Interviewer: A phenylalanine on a loop of Spherulin-4 marks the site where this 74-residue minibinder is modelled.

The target sequence is: MGRHLTIYAHPVAGPVNAGVPLGYLDLAFGSRPVESVKAELDEWGAQAVGGLFFDQVPTSPFSIGPVAMAVRAARRLGFDTILLNPGRPTDSLYRGLGAIICTFEGDWIDYQAGTEDGVRPGDGHVVHGVPGERMEQCLELMRGRGAAWGVATSAGCLAPALATA

The starting binder is: PVIFLIFAALAGMSPEEIKRFLSILVKILLRRLMTSDDEDDEEVLKKFEAIERFQRGKKSNQMRFRVFRQPRRR

The two are predicted to dock like this:
């Protein structure tokens, strides 16, 4: 019964392909009740998406529990592609979850400037405000920086309806 | 119970020793969560919450402001 927002993400390495639809799920920095998160994951399990995108992921090692629970639940539903979006680097414990960590989130201007420390090859990069005619340029920049997955959108944020609702 | 062991181990420790000890407990709990059944999730997550609250109380209210400040929604 919930809203099903889809984030289109691109596996940056390999042949040119259209984006892969990922089911969006807001973790609210681990503040959501376990049963609410599991119910939303079950709803995604019934949809034809290529993976999951968890937003508002915390970065502290002491906050990892709800994230680990969500990743485990997603894998038990059969989702192999899981992106975690803290929007910046996390504690190294998060690397042990086996998901792609989105260690950059910002607008197209900031991404071109390349100012974020701690971004590593194999991470995910999230870039908003990308003009439509610059999407391929953005994806090529993600590839040059070694990102494994990229989210490039013309919108000013990933989930404007969730942010205003 | 694990709570007794936590409190006994914290006696006489420096703040840095406490942080290292809590980090070890987090790793143990994480391994348990990743290998356990769904039935245990609430119990394990409550233990994570207890450690996080203790750590936040030791570090002051600044952690609360940082969590509040971390929105990526605009």
């Amino acid at each position: 019964m919930g809203r099903h927002l889809t984030i289109y993400a691109h596996p940056v390495a390999g042949p040119v392909n259209a984006g892969v639809p990922l089911g969006y799920l807001d973790l609210a920095f681990g503040s959501r009740p376990v049963e609410s998160v599991k119910a939303e994951l079950d709803e995604w399990g019934a949809q034809a998406v290529g993976g999951l995108f968890f937003d508002q992921v915390p970065t502290s090692p002491f906050s990892i529990g709800p994230v680990a629970m969500a990743v485990r639940a997603a894998r038990r539903l059969g989702f192999d592609t899981i992106l975690l979006n803290p929007g910046r680097p996390t504690d190294s414990l998060y690397r042990g979850l086996g998901a792609i960590i989105c260690t950059f989130e910002g607008d197209w201007i900031d991404y071109q400037a390349g100012t974020e420390d701690g971004v590593r090859p194999g991470d995910g990069h999230v870039v908003h405000g990308v003009p439509g005619e610059r999407m391929e340029q953005c994806l090529e920049l993600m590839r040059g920086r070694g990102a494994a997955w990229g989210v490039a959108t013309s919108a000013g944020c990933l989930a404007p309806a969730l942010a205003t609702a | 119970p694990v709570i007794f062991l936590i409190f006994a181990a914290l006696a006489g420790m420096s703040p840095e020793e406490i942080k290292r000890f809590l980090s070890i407990l987090v790793k143990i709990l994480l391994r348990r969560l990743m290998t356990s059944d769904d039935e245990d999730d609430e119990e394990v997550l409550k233990k994570f919450e207890a450690i996080e609250r203790f750590q936040r109380g030791k570090k002051s209210n600044q952690m609360r402001f940082r969590v509040f400040r971390q929105p990526r929604r605009r």

What surrounds that residue?

Designer: Beside the target's Phe62 runs a largely nonpolar surface including Ile64, Ala68 and Met69, with Lys38, Arg72 and Arg76 at its far end. The binder's second and third helices lie across it. All structures and outcomes here come from computation, not from experiment.

Interviewer: The binder's Arg73 forms a salt bridge with target Asp55. What does R73N do?

Designer: Predicted binding is about the same, so the starting design remains the current lead. The asparagine finds no lasting partner, which suggests that this salt bridge from the tail contributes little.

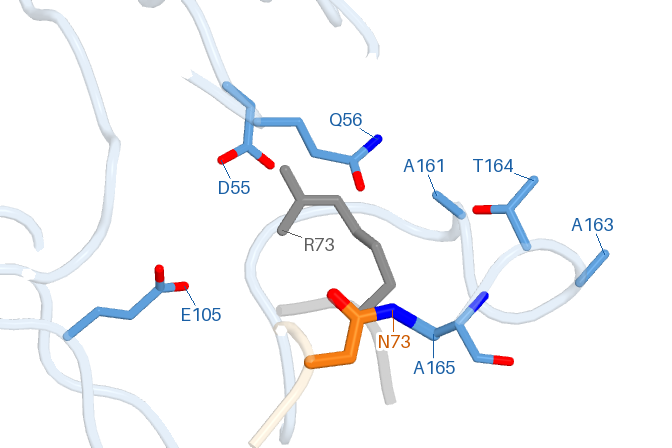
R73N near target Asp55 and Glu105, with the old side chain gray, the new one orange and target residues blue. Each close-up shows one of several predicted models, with close polar atoms joined by dashes; the text counts only contacts that most of the models share.

Interviewer: Binder Ser23 grazes target Phe62, while Leu33 rests on target Ala68 and Met69 and makes a backbone hydrogen bond to Arg72. What about S23P with L33F?

Designer: Predicted binding is far weaker, and neither change is kept. Pro23 meets target Phe62 and Phe33 adds contact with target Arg72, but the binder shifts. Proline lacks the backbone hydrogen a helix needs, making it the likelier culprit, though the pair doesn't isolate it.

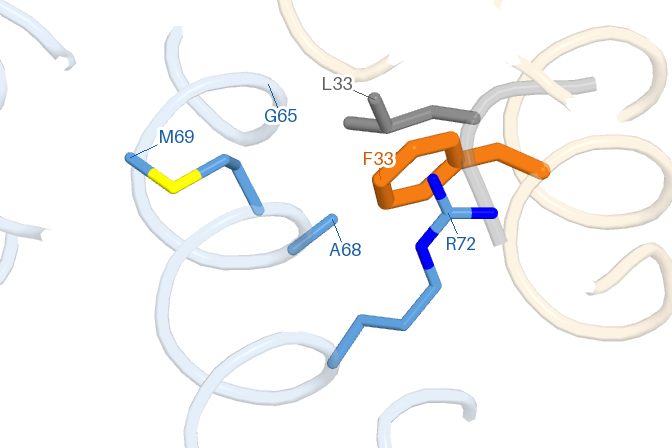
L33F beside target Ala68, Met69 and Arg72.

Interviewer: And F48Y with Q55L? Binder Phe48 covers target Ile64 and Gly65, and Gln55 touches target Phe62.

Designer: The pair is predicted to be tolerated, without earning a place. Both new side chains keep the old partners, and binder Ile51 also reaches Phe62. Tyrosine presumably offers much the same flat ring over the glycine.

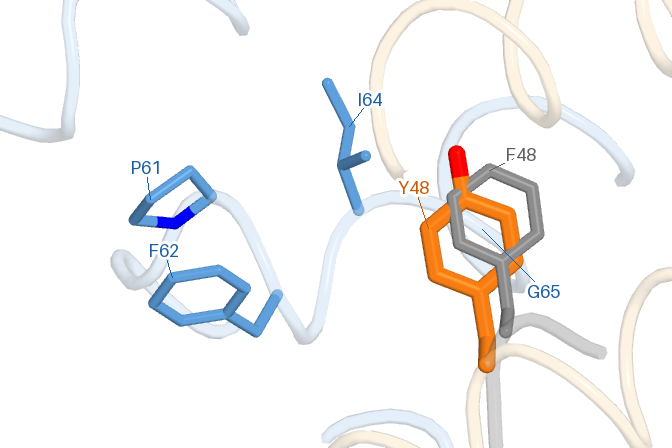
F48Y over target Ile64 and Gly65.

Interviewer: Binder Lys19 only brushes target Phe62. How does K19V fare?

Designer: The modelled interaction hardly changes, so lysine stays. Valine also just skims the ring, probably too short for its nonpolar character to count.

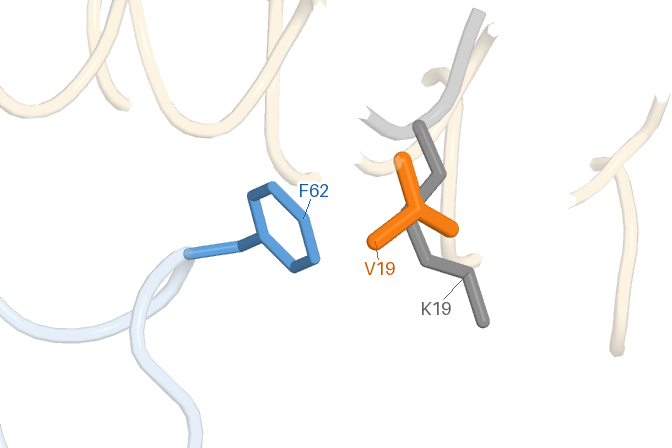
K19V near target Phe62.

Interviewer: Binder Glu52 touches and hydrogen-bonds to target Ser63, and Gln55 lies against target Phe62. What happens with E52M and Q55F?

Designer: That variant is predicted to impair binding and is dropped. Both residues still touch their partners, but methionine loses the hydrogen bond and the binder moves. The lost bond may be the cost, although Phe55 could share the blame.

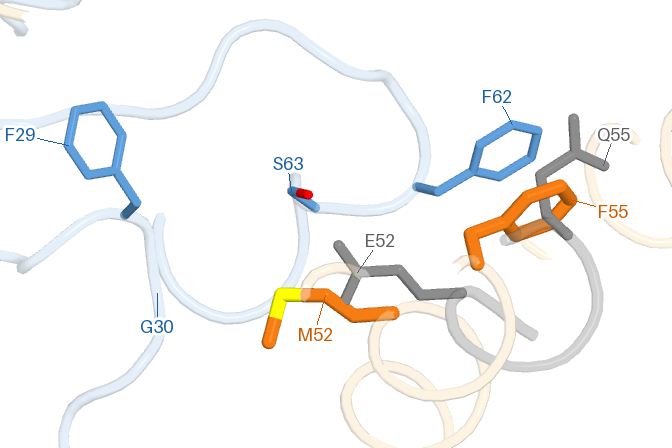
E52M and Q55F with target Phe62 and Ser63.

Interviewer: What about L33Y alone, replacing the binder leucine on target Ala68 and Met69?

Designer: Predicted binding is stronger, and this becomes the current lead. Tyr33 keeps those contacts and the backbone hydrogen bond, and also lies against target Arg72. Elsewhere, binder Lys19, Asp37 and Glu42 gain contacts with target Phe62, Arg76 and Val34, respectively. An aromatic ring with a polar tip plausibly suits this border between nonpolar and charged surface. That also casts more suspicion on proline in the earlier pair.

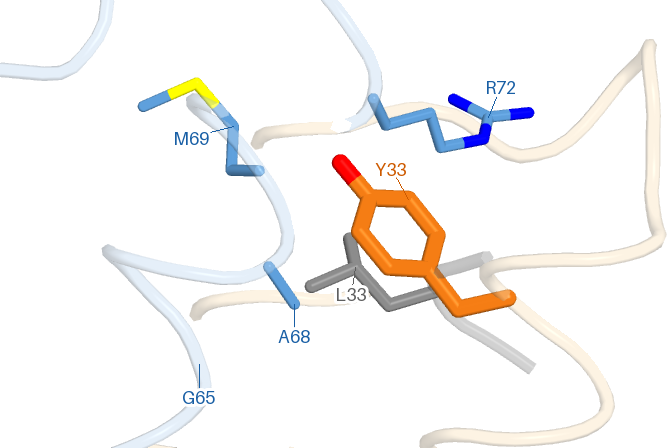
L33Y beside target Ala68, Met69 and Arg72.

Interviewer: In that lead, binder Arg69 touches target Phe29, while binder Arg74 has no regular partner. What do R69D and R74D do?

Designer: They leave predicted binding much as it was and aren't kept. Neither aspartate holds on to the target, and the binder repositions. These positive charges in the tail appear dispensable.

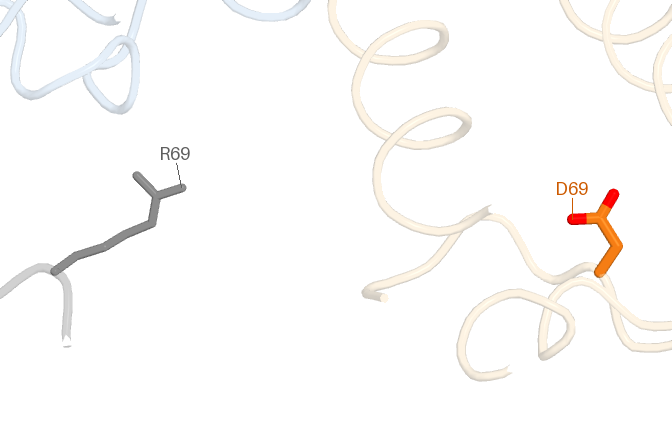
R69D, with the old binder laid onto the new pose and no target residue close enough to draw.

Interviewer: Binder Ser23 and Glu39 make only glancing contact, with target Phe62 and Arg72 respectively. How about S23Y with E39L?

Designer: The calculation favors the pair, so both join Tyr33 in the current lead. The pose adjusts, and Tyr23 nestles among target Pro61, Phe62, Asp91 and Leu93, hydrogen-bonding to Asp91. Leu39 still only grazes Arg72. The tyrosine probably supplies the gain, using both ring and hydroxyl, but no variant separates the two changes.

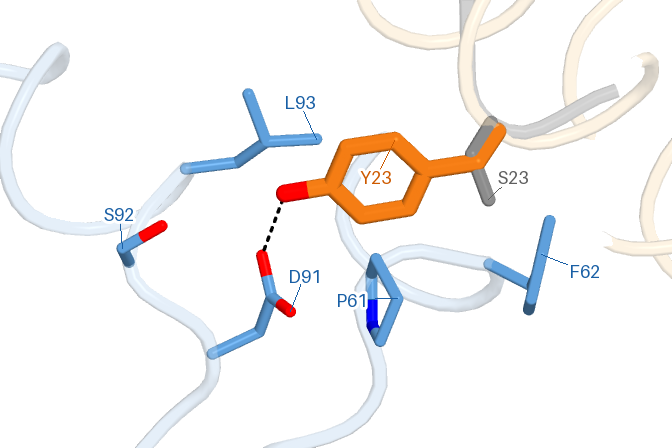
S23Y among target Pro61, Phe62, Asp91 and Leu93.

Interviewer: Binder Val26 touches target Phe62, and Leu45 spans target Val34, Gly65, Pro66 and Met69. What comes of V26M with L45S?

Designer: The modelled interaction gets weaker, so the current lead stands. Met26 adds target Ile64, but Ser45 retains only Met69, and binder Phe48 leaves Ile64 as the pose shifts. A small polar serine probably covers that nonpolar patch poorly, though the longer methionine may also disturb the fit.

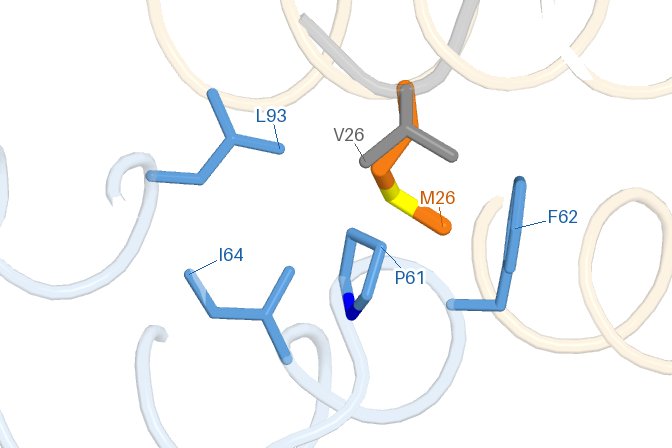
V26M near target Phe62, Ile64 and Leu93.

Interviewer: And V26T with Q55Y, where both original binder residues touch target Phe62?

Designer: The calculation has no real preference, and neither is adopted. Thr26 contacts target Leu93 instead, while Tyr55 stays on Phe62. Threonine resembles valine in shape, which may explain the tolerance.

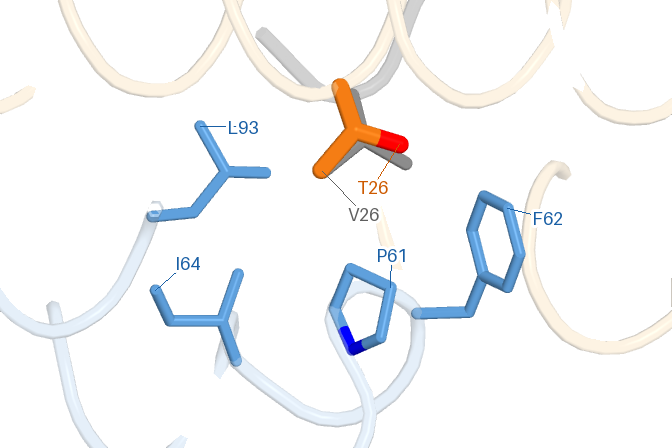
V26T near target Phe62 and Leu93.

Interviewer: L45V shortens the binder leucine lying across target Val34, Gly65, Pro66 and Met69. What follows?

Designer: It is predicted to be tolerated, with leucine staying in the lead. The binder shifts, and valine loses Gly65 but holds the rest. A smaller nonpolar side chain seems sufficient here.

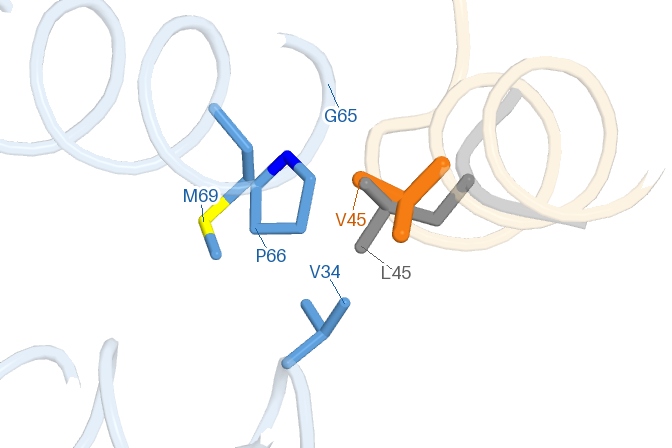
L45V with target Val34, Gly65, Pro66 and Met69.

Interviewer: Binder Asp41 touches target Lys38 and Met69 and forms salt bridges with target Lys38 and Arg72. What does D41L do?

Designer: This change is predicted to be damaging and is discarded. Leucine touches Arg72, but both salt bridges vanish, the binder moves, and its Asp37 loses a backbone hydrogen bond to target Arg76. A spot between two positive side chains apparently calls for a negative charge.

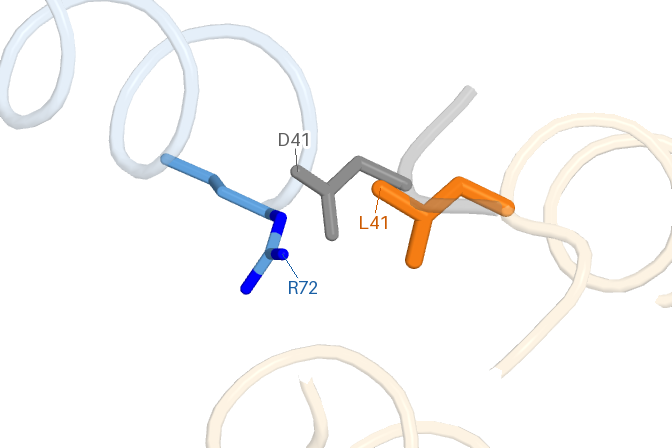
D41L beside target Arg72, with the old binder laid onto the new pose.

Interviewer: Binder Lys19 and Val26 both lean on target Phe62. What about K19Q with V26G?

Designer: Predicted binding is weaker, so both originals stay. Gln19 has no persistent contact, and Gly26 scarcely reaches target Phe62 and Leu93. Glycine removes a side chain and tends to loosen helices, which could explain the result, but the loss at position 19 may matter too.

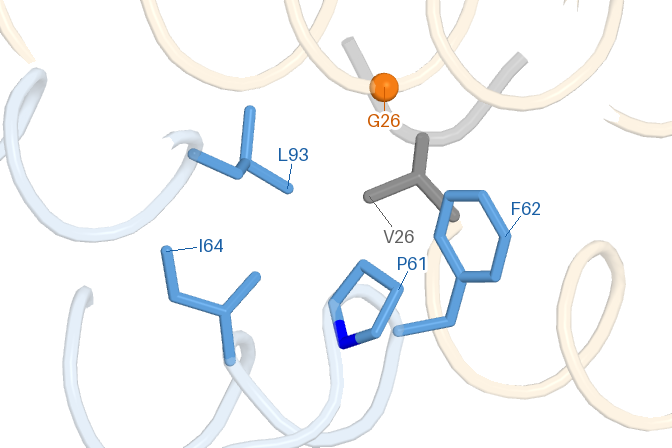
V26G near target Phe62 and Leu93.

Interviewer: Binder Ser36 makes a backbone hydrogen bond to target Arg72, and Gln55 meets target Phe62. How do S36N and Q55Y fare together?

Designer: The modelled interaction is about as strong, and the current lead is unchanged. Asn36 and Tyr55 preserve both contacts. A bond made through the backbone presumably depends little on the side chain.

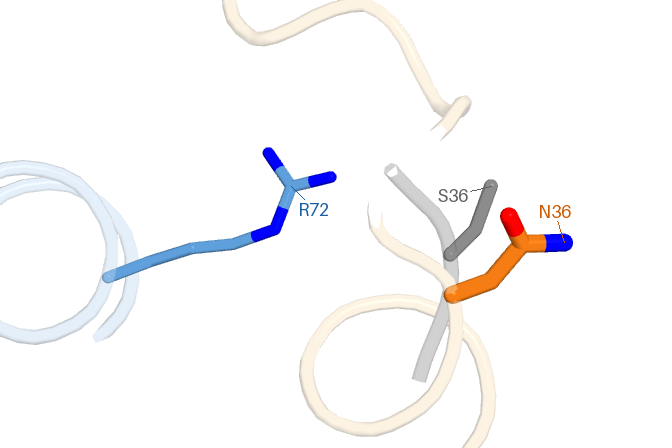
S36N beside target Arg72.

Interviewer: Neither Glu49 nor Lys59 of the binder has a consistent target contact. What happens with E49R and K59R?

Designer: The pair is predicted to be neutral and is left out. Arg49 just brushes target Gly30 and Pro66, and Arg59 remains free, so even the charge reversal seems to have little to act on.

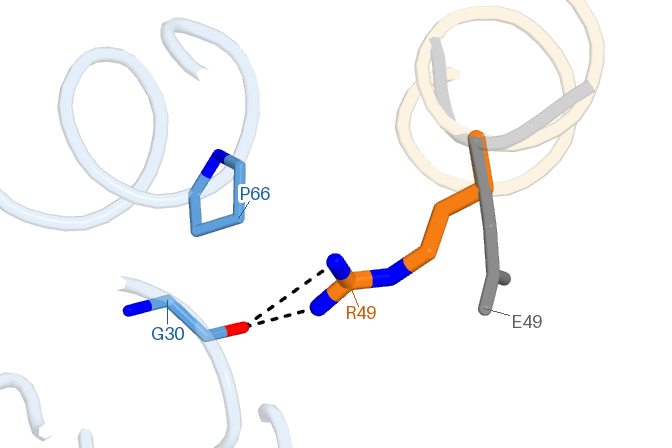
E49R near target Gly30 and Pro66.

Interviewer: Suppose L45V and Q55Y are combined, changing the binder's leucine on the target's Val34 and Met69 patch and its glutamine on target Phe62?

Designer: Predicted binding stays level, and the lead holds. Val45 again gives up target Gly65, Tyr55 keeps Phe62, and binder Asp41 gains a salt bridge to target Arg76. These small gains and losses may cancel.

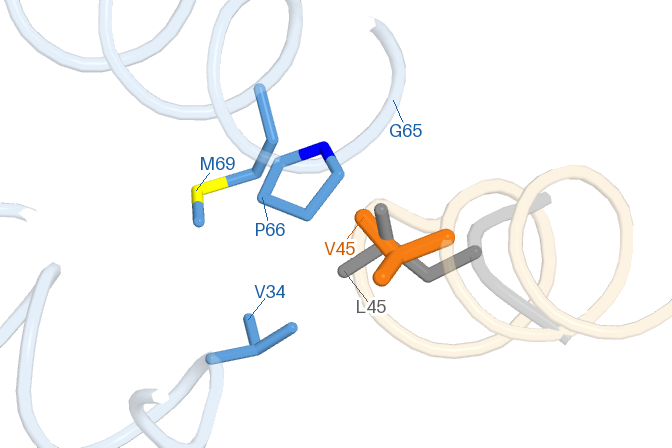
L45V against target Val34, Pro66 and Met69, with Gly65 nearby.

Interviewer: Binder Phe21, in the second helix, makes no sustained contact with the target. What does F21A do?

Designer: It is predicted to be tolerated, but isn't carried forward. Alanine makes no contact either, so the ring seems unnecessary for the interface.

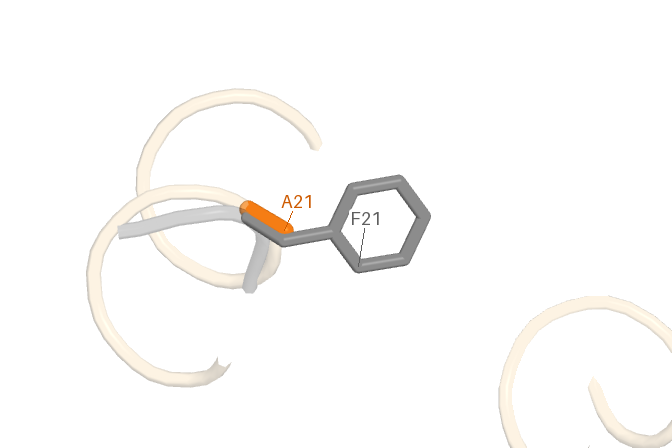
F21A, with no target residue close enough to draw.

Interviewer: And R64A? The binder's Arg64, in its fourth helix, also lacks a regular target partner.

Designer: The calculation neither favors nor disfavors it, so arginine remains. Ala64 is likewise out of contact. Binder Asp41 loses some contact with target Lys38, apparently at little cost.

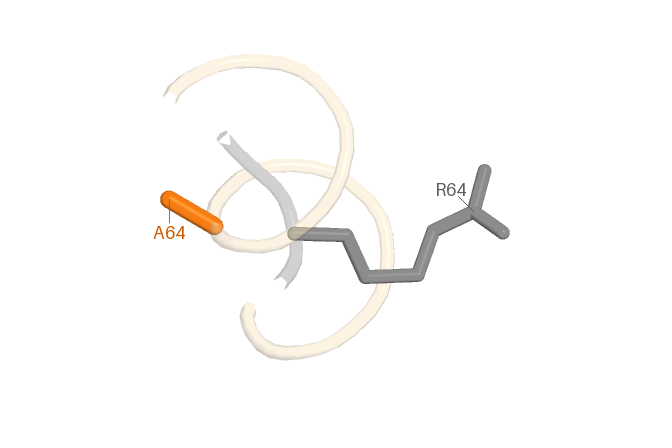
R64A, with no target residue near enough to show.

Interviewer: Which design comes out best overall?

Designer: The one carrying S23Y, L33Y and E39L, whose predicted binding is far stronger than the starting design's, with a confidently modelled interface.

Its sequence is: PVIFLIFAALAGMSPEEIKRFLYILVKILLRRYMTSDDLDDEEVLKKFEAIERFQRGKKSNQMRFRVFRQPRRR

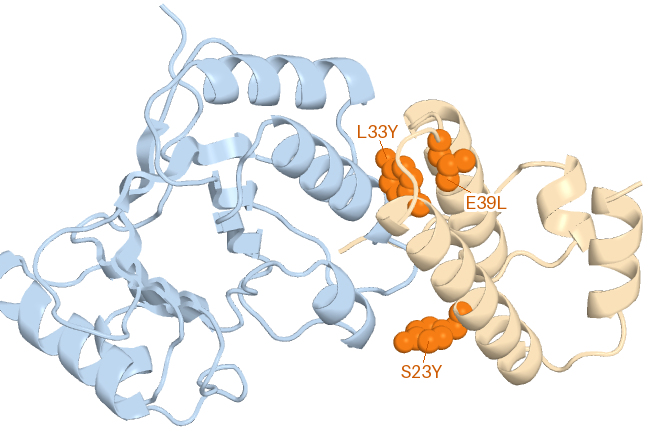
The whole final complex, with the target pale blue, the binder pale orange and the side chains changed by S23Y, L33Y and E39L as orange spheres.

Interviewer: So what does this target want from a binder?

Designer: The predictions favor two helices covering the nonpolar surface, with polar groups matched at its edges. On the binder, they favor tyrosine at 33 against target Ala68, Met69 and Arg72, and probably tyrosine at 23, reaching from target Phe62 to Asp91. They also favor keeping aspartate at 41 between target Lys38 and Arg72. Binder position 45 accepts leucine or valine, 26 valine or threonine, and 48 phenylalanine or tyrosine, while 55 is permissive and the tail changes matter little.

The calculation disfavors replacing the binder's Asp41 with leucine. On the less certain evidence of paired changes, it also argues against proline at 23, glycine at 26, serine at 45 and giving up the hydrogen bond from binder Glu52 to target Ser63.